Student: The target is profilin from Artemia franciscana: MSTWNNYVEIELLSNGISEGAIIGTDGAVWGKSKTFPATAAELKAFISKFEDLEALAESGIIMGGTKYFYLSSDHDVIRASKGTDSLHAMKLKKLYIIALYNNQECPTPKAANTVEKLGNYLAQYGH

The starting minibinder is: SEEEEESEEEEEEEEELSREFIQEAEEVYEMLVSARRSGVISREQFMMFVRMIDAAYKVVMRNPKASIIQLALSVLRILAAILQ

Predicted complex (target, then binder):
């Protein structure tokens, strides 16, 4: 189990996130939860849309065949959902963090804080 | 206590309204995409509506009081009416 898998397991899943991944800016998976559902093609599409608001709004984000509807974004964060199934993604200099969660089991503010706390920590170490 | 009970009831209402807001936003996004693809609205109108929903979402998440969420829901319902 890689060190990056441990960040996902310990910092995301233990705090109520259902599935998570840390991927490089080229789409390579650095670490993920055991059953993280996204395909390589879905991850590349996600990266290509991250700074393309029109594409995000038109097509959403597809992970594991589920289309998450765009809700809002900031410079480095995208928020999307399909019913109670929710997605929070954060872009860093060298990587993206992707979290999938159920907003009835993990409130959206908690999920956002969990992902962004990990992202801020990784950014401190140059990522 | 009575104060704790009232606070818990307010929080449950806010969570339910927040989920209702998210569900309505999904429905409005589907209508926006359909309107754009059918040519009923322009690209610039589409993006204007997207930015309105984005702003409403941020207001709700930063201040999730029932009155604020109800106002944001009203905005979404007006958008839905315009698109139909």
């Amino acid at each position: 189990m890689s060190t990056w898998n441990n960040y996902v397991e310990i910092e995301l899943l233990s705090n109520g996130i259902s599935e998570g991944a840390i991927i490089g800016t080229d789409g390579a998976v650095w670490g993920k939860s055991k059953t993280f559902p996204a395909t390589a093609a879905e991850l590349k599409a996600f990266i290509s849309k991250f700074e393309d608001l029109e594409a995000l709004a038109e097509s959403g984000i597809i992970m594991g065949g589920t289309k998450y509807f765009y809700l809002s974004s900031d410079h480095d964060v995208i928020r999307a959902s399909k019913g109670t199934d929710s997605l929070h993604a954060m872009k860093l200099k060298k990587l993206y963090i992707i979290a999938l969660y159920n907003n009835q089991e993990c409130p959206t503010p908690k999920a956002a804080n969990t992902v962004e706390k990990l992202g801020n920590y990784l950014a401190q170490y140059g990522h | 206590s009575e104060e704790e009970e009232e606070s818990e009831e307010e929080e449950e209402e806010e969570e339910e309204l927040s989920r209702e807001f998210i569900q309505e936003a999904e429905e409005v996004y589907e209508m926006l995409v359909s309107a754009r693809r059918s040519g009923v609205i322009s690209r610039e109108q589409f993006m204007m509506f997207v930015r309105m929903i984005d702003a409403a979402y941020k207001v709700v998440m930063r201040n999730p009081k029932a009155s604020i969420i109800q106002l944001a829901l009203s905005v979404l319902r007006i958008l839905a009416a315009i698109l139909q």

Tutor: The structures here are computed models, so every effect on binding is a prediction rather than a measurement.

Student: The first mutant is Y29->F/K58->L. Binder Y29 rests against target Y70, while K58 hydrogen-bonds to the target's S73 backbone and forms a salt bridge with D74. What happens?

Tutor: Predicted affinity falls sharply, and no reliable binding pose emerges. Leucine cannot make lysine's polar links, which may matter, but so may the missing tyrosine hydroxyl.

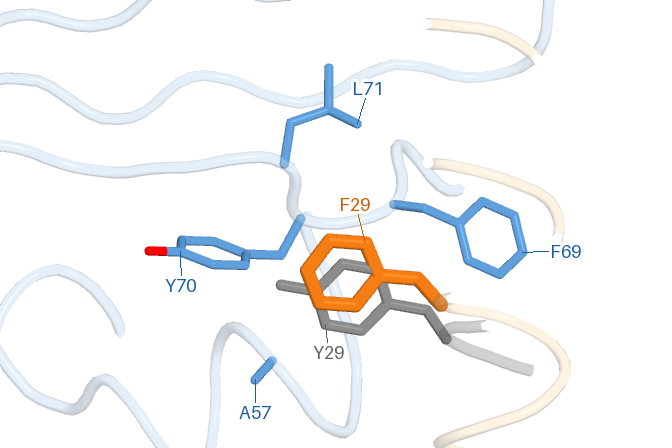
Y29->F is shown near target F69, Y70 and L71, with the old side chain gray, the new one orange and target residues blue. In every panel, a dashed line is a polar contact in that particular model; the text follows the consensus of the predictions, so the two can differ.

Student: What about R43->Y/I53->W? R43 pairs with target E54, and I53 grazes target L71.

Tutor: There is a large fall in predicted affinity, with the binder's placement uncertain. Losing the positive charge or crowding the interface with tryptophan could each contribute.

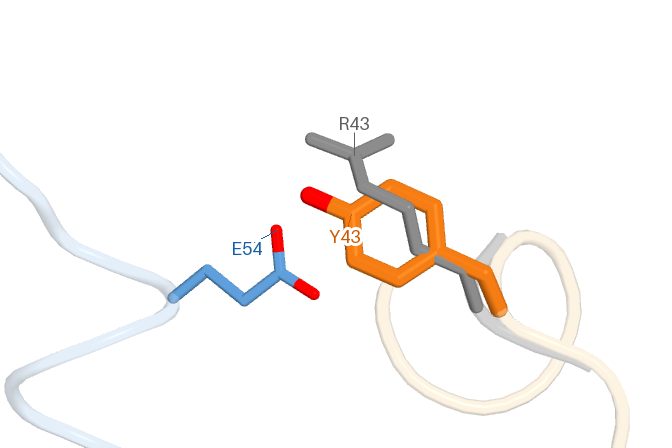
R43->Y is shown beside target E54.

Student: E26->M/R43->Q also changes that arginine. E26, on the first helix, lies against target F69 and K82 and hydrogen-bonds to the G83 backbone.

Tutor: Predicted affinity falls. Methionine keeps the packing but loses the backbone bond, and glutamine reduces the salt bridge with target E54 to a hydrogen bond. Either polar loss could be responsible.

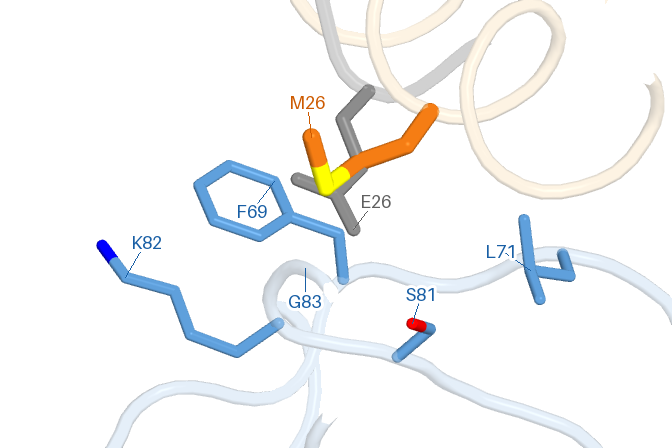
E26->M appears with target F69, K82 and G83.

Student: And D54->S/M61->P, on the second helix? D54 touches target S72 and hydrogen-bonds to Y70 and the S73 backbone. M61 just reaches target T108.

Tutor: Predicted affinity falls here too. Serine keeps those links and proline meets target R79 and T108, so the contacts don't explain it. Proline may strain the helix, or aspartate's charge may matter.

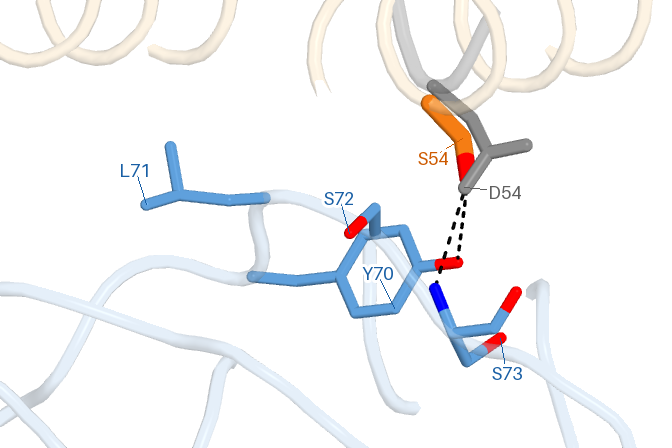
D54->S is drawn with target Y70, S72 and S73.

Student: How does F46->I/Y57->V fare? F46 covers target A57 and E58, and Y57 lies against target L71, S72 and R79.

Tutor: Predicted affinity falls steeply. I46 only skims target E58, and V57 retains just target S72. The smaller side chains probably leave gaps that new contacts elsewhere cannot offset.

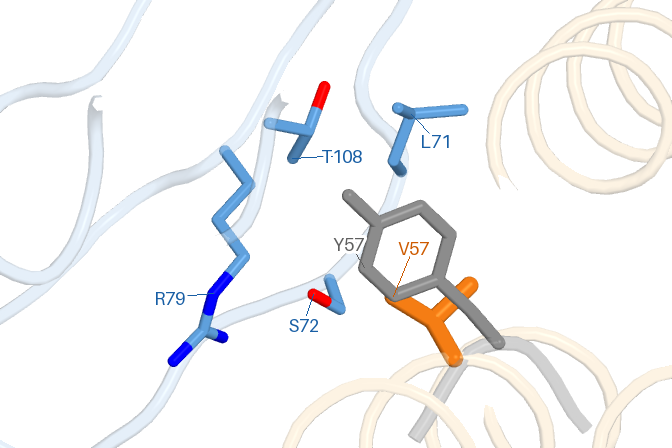
Y57->V is shown among target L71, S72 and R79.

Student: Next is A25->Y/V50->Y. A25 brushes target L71, and V50 nestles against target L53, A57 and Y70.

Tutor: The mutant falls far below the start in predicted affinity and has no dependable pose. Two large rings may not fit where small side chains sit.

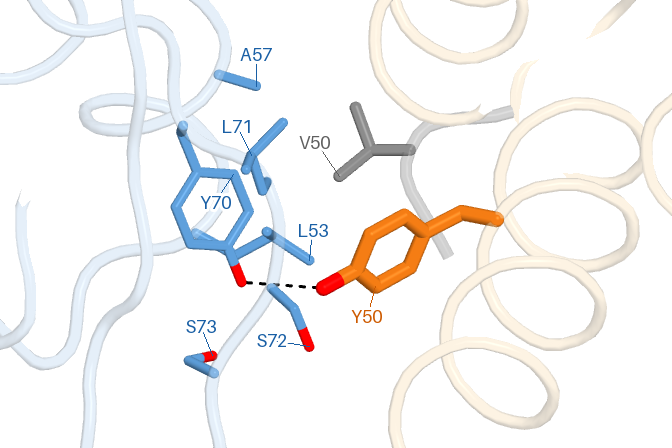
V50->Y appears near target L53, A57 and Y70.

Student: What of I22->Q/R36->L? I22 leans on target L71, and R36 hardly reaches target E58.

Tutor: Predicted affinity rises, so this mutant replaces the start as the reference, the design that further swaps build on. Q22 touches target L71 and S81 and hydrogen-bonds to S86 and T108. L36 settles against target E58, which also gains a salt bridge from binder R43, though some second-helix contacts disappear. An amide plausibly suits those target hydroxyls, but neither swap is tested alone.

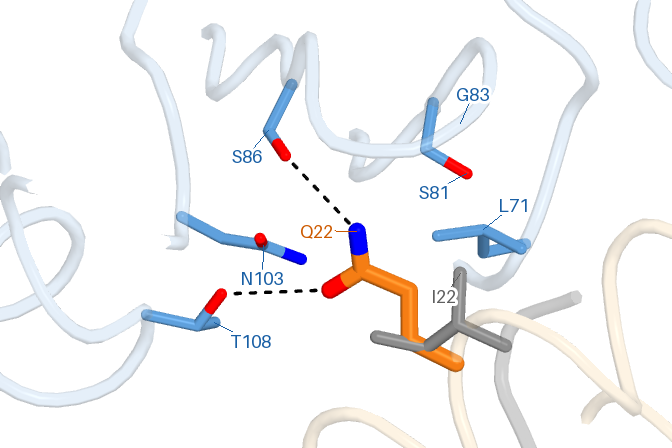
I22->Q is shown with target L71, S81, S86 and T108.

Student: Then Q22->I/D54->S restores isoleucine in place of that glutamine, and changes the aspartate bonded to target Y70 and S73.

Tutor: Against the new reference, predicted affinity falls. I22 makes only glancing contacts, and S54 bonds to target S72 instead of Y70 and S73. Lost hydrogen bonds at either site are a likely cause.

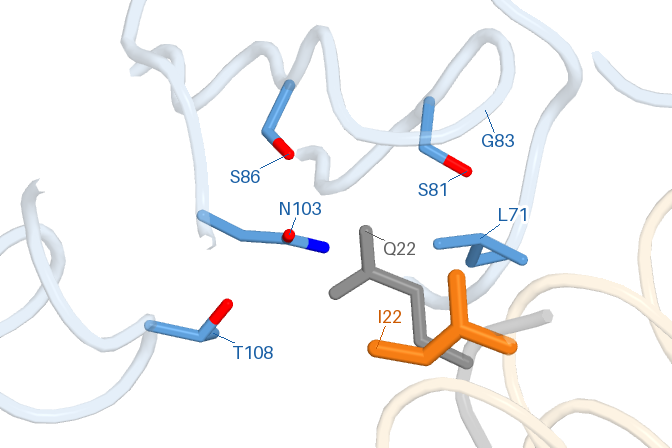
Q22->I is drawn beside target L71, S81, S86 and N103.

Student: What does R19->L/Y29->N do? R19 touches target N103. Y29 now contacts target Y70 and L71, with a hydrogen bond to the L71 backbone.

Tutor: It brings a large fall in predicted affinity. L19 still touches target N103, while N29 bonds to the target's Y70 backbone but loses the ring's packing. Binder E15 also leaves target P107. The cost could lie in reduced packing or in removing arginine.

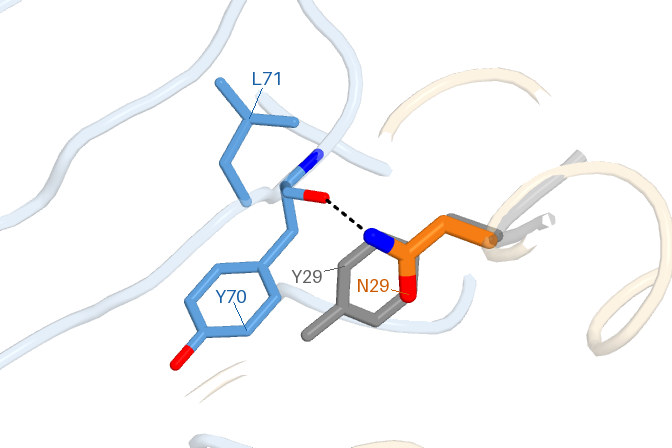
Y29->N appears beside target Y70 and L71.

Student: And E26->L/V50->S? E26 contacts target F69 and K82 and bonds to S81 and the G83 backbone. V50 sits against target L53 and A57.

Tutor: Predicted affinity falls a long way, and the model cannot place the binder with confidence. Leucine cannot form those hydrogen bonds, and serine offers little to a nonpolar patch, so both are suspects.

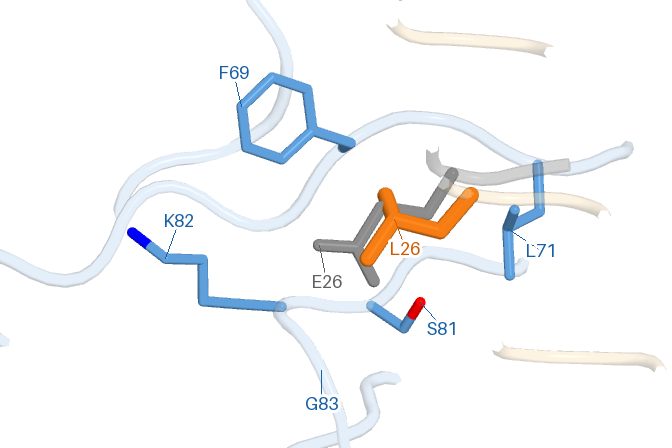
E26->L is shown with target F69, S81, K82 and G83.

Student: Consider Y29->I/R43->E. Y29 lies on target Y70 and L71, and R43 forms salt bridges with target E54 and E58.

Tutor: Predicted affinity falls. I29 shifts to target F69, and E43 puts a negative charge near target E54. Turning attraction into repulsion probably hurts, although isoleucine may contribute.

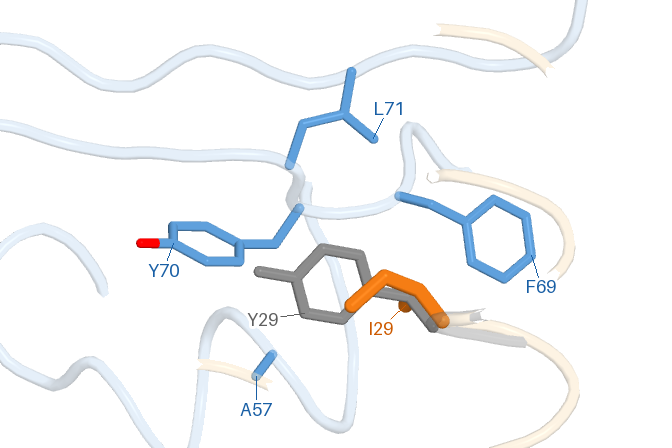
Y29->I is drawn near target F69, Y70 and L71.

Student: What about E26->Q/Y29->N? That changes the glutamate bonded to target S81 and G83, and the tyrosine on target Y70 and L71.

Tutor: Predicted affinity holds about level, and the reference stays. Q26 keeps glutamate's contacts, suggesting that reach and hydrogen bonding matter more there than charge. N29 makes only faint contact, so the ring seems dispensable in this setting. That casts suspicion on R19->L in the earlier pairing, without proving it.

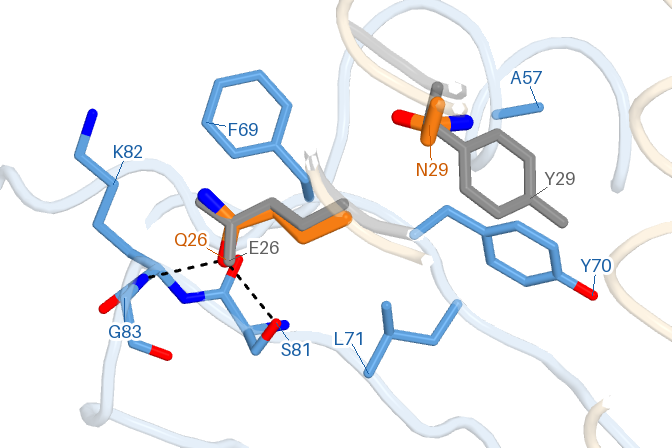
E26->Q/Y29->N appears with target F69, Y70, S81 and G83.

Student: How about Q22->Y/Q23->T? Q22 touches target L71 and S81 and bonds to S86 and T108, while Q23 skims target G83.

Tutor: The result is a fall in predicted affinity. Y22 rests on target T108 without those hydrogen bonds, and T23 has no consistent partner. The rigid ring probably fits this polar site less well than glutamine.

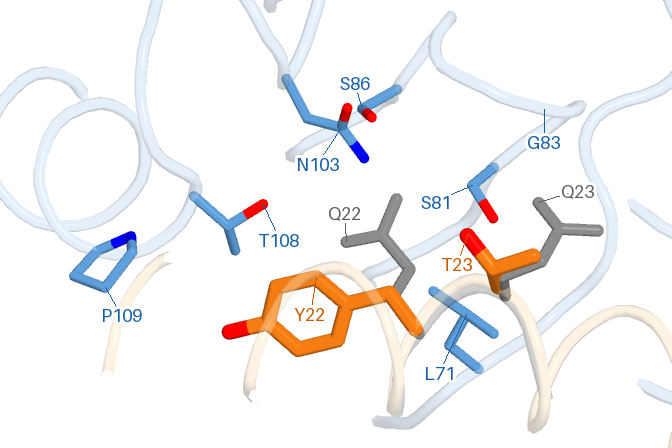
Q22->Y/Q23->T is shown near target G83, S86 and T108.

Student: And Y57->W/K58->H? Y57 contacts target L71 and S72. K58 touches target D74 and bonds to the S73 backbone.

Tutor: Predicted affinity falls despite added contacts. W57 gains target R79 and T108 and a bond to S72, while H58 keeps the backbone bond and adds one to target D74. Binder E26 loses its bond to target S81, but the contacts offer no clear explanation.

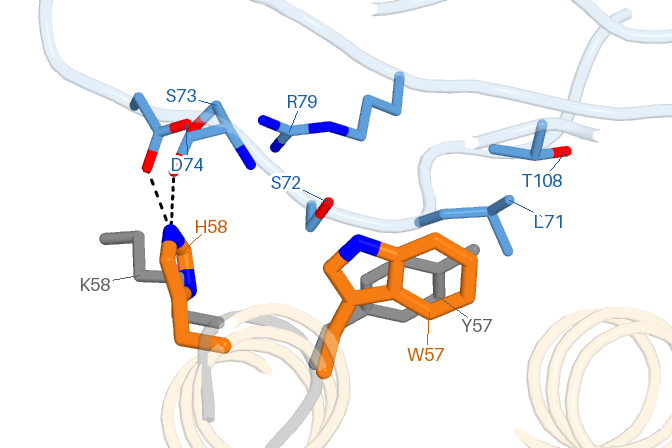
Y57->W/K58->H is drawn with target S72, S73, D74 and R79.

Student: What happens with E26->D/D54->V? E26 hydrogen-bonds to target S81 and G83, and D54 to target Y70 and S73.

Tutor: Predicted affinity falls heavily, leaving no trustworthy pose to inspect. Aspartate may be too short at position 26, and valine's side chain cannot hydrogen-bond at 54.

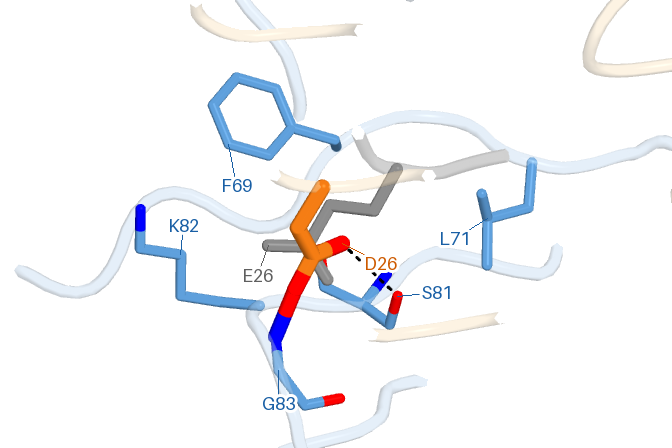
E26->D appears beside target S81, K82 and G83.

Student: Next comes Y57->H/M61->L. Y57 rests on target L71 and S72, and M61 now lies against target R79.

Tutor: Predicted affinity rises, and both swaps enter the reference. H57 keeps tyrosine's contacts, reaches target R79 and bonds to S72, while L61 stays on R79. Binder E26 gains a salt bridge with target K82, though hydrogen bonds to target S81 and S86 are lost. Tryptophan also bonds to S72, so histidine's compactness, or the leucine, may matter more than that bond.

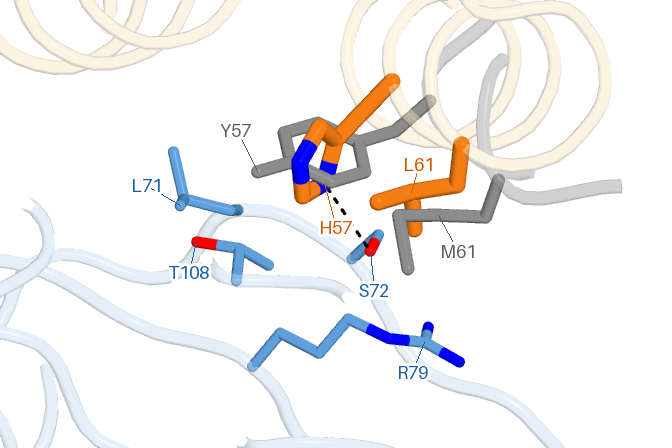
Y57->H/M61->L is shown with target L71, S72, R79 and T108.

Student: What of Y29->H/H57->Y? Here Y29 touches target Y70, and H57 has that bond to target S72.

Tutor: This mutant's predicted affinity falls. H29 adds bonds to the target's Y70 and L71 backbone, while Y57 keeps the packing but loses the bond to target S72. This fits a preference for histidine at 57, though H29 could also be costly.

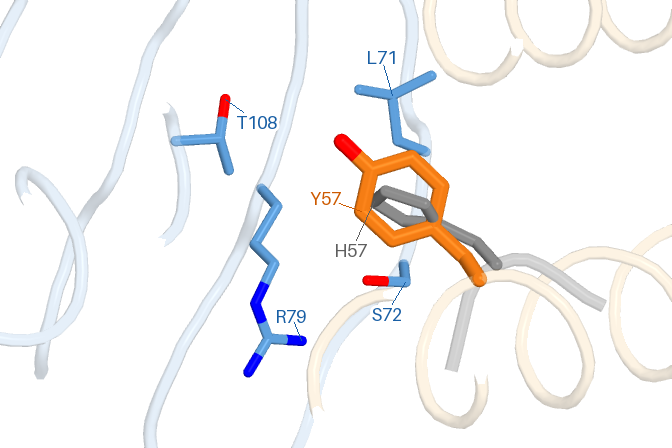
H57->Y is drawn among target L71, S72 and R79.

Student: And Q23->L/Y29->M? Q23 has no stable contact with the target, and Y29 sits against target Y70.

Tutor: Predicted affinity rises, making this the reference. L23 lies against target G83, and M29 spreads across target A57, F69 and Y70. Binder Q22 also gains a bond to the G83 backbone. Better nonpolar packing from either swap is a plausible reason.

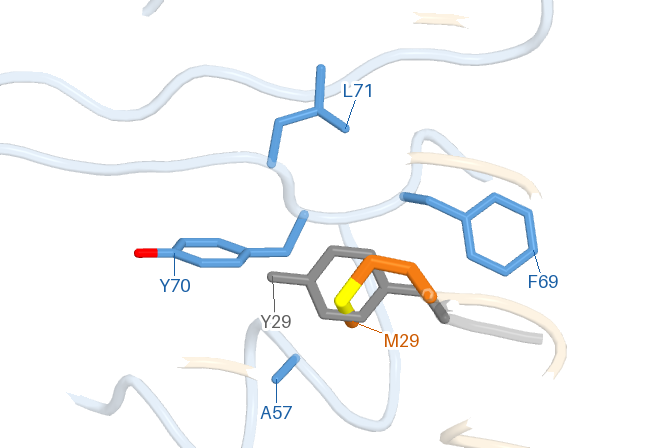
Y29->M appears with target A57, F69 and Y70.

Student: Which design comes out best overall?

Tutor: That one, with predicted affinity far above the start and a confidently modeled interface. It carries I22->Q/Q23->L/Y29->M/R36->L/Y57->H/M61->L: SEEEEESEEEEEEEEELSREFQLEAEEVMEMLVSALRSGVISREQFMMFVRMIDAAHKVVLRNPKASIIQLALSVLRILAAILQ

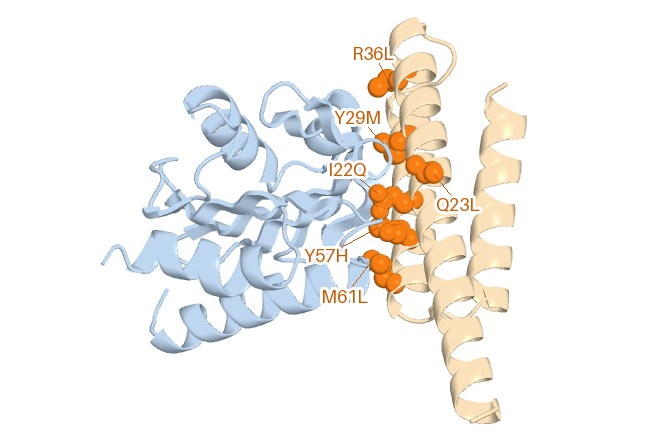
The final complex shows the target in pale blue and the binder in pale orange, with side chains that differ from the start as orange spheres.

Student: So what does this target want from a binder?

Tutor: The swaps come in pairs, so individual preferences are inferences. On the binder's first helix, the predictions favor glutamine at 22 and glutamate or glutamine at 26, hydrogen-bonding around target S81, G83 and S86. They also favor keeping R19 by target N103, with nonpolar packing from leucines at 23 and 36 and flexible methionine at 29.

On the second helix, they favor positive charges at 43, facing target E54 and E58, and at 58, facing target D74. Between these, a large F46 and a small V50 cover target A57, and D54 bonds to target Y70 and S73. A compact polar ring at 57 and leucine at 61 suit the area around target S72 and R79.

The predictions argue against a negative charge at 43, bulky rings at 25 and 50, proline in the helix, and shortened or nonpolar side chains at 26 and 54.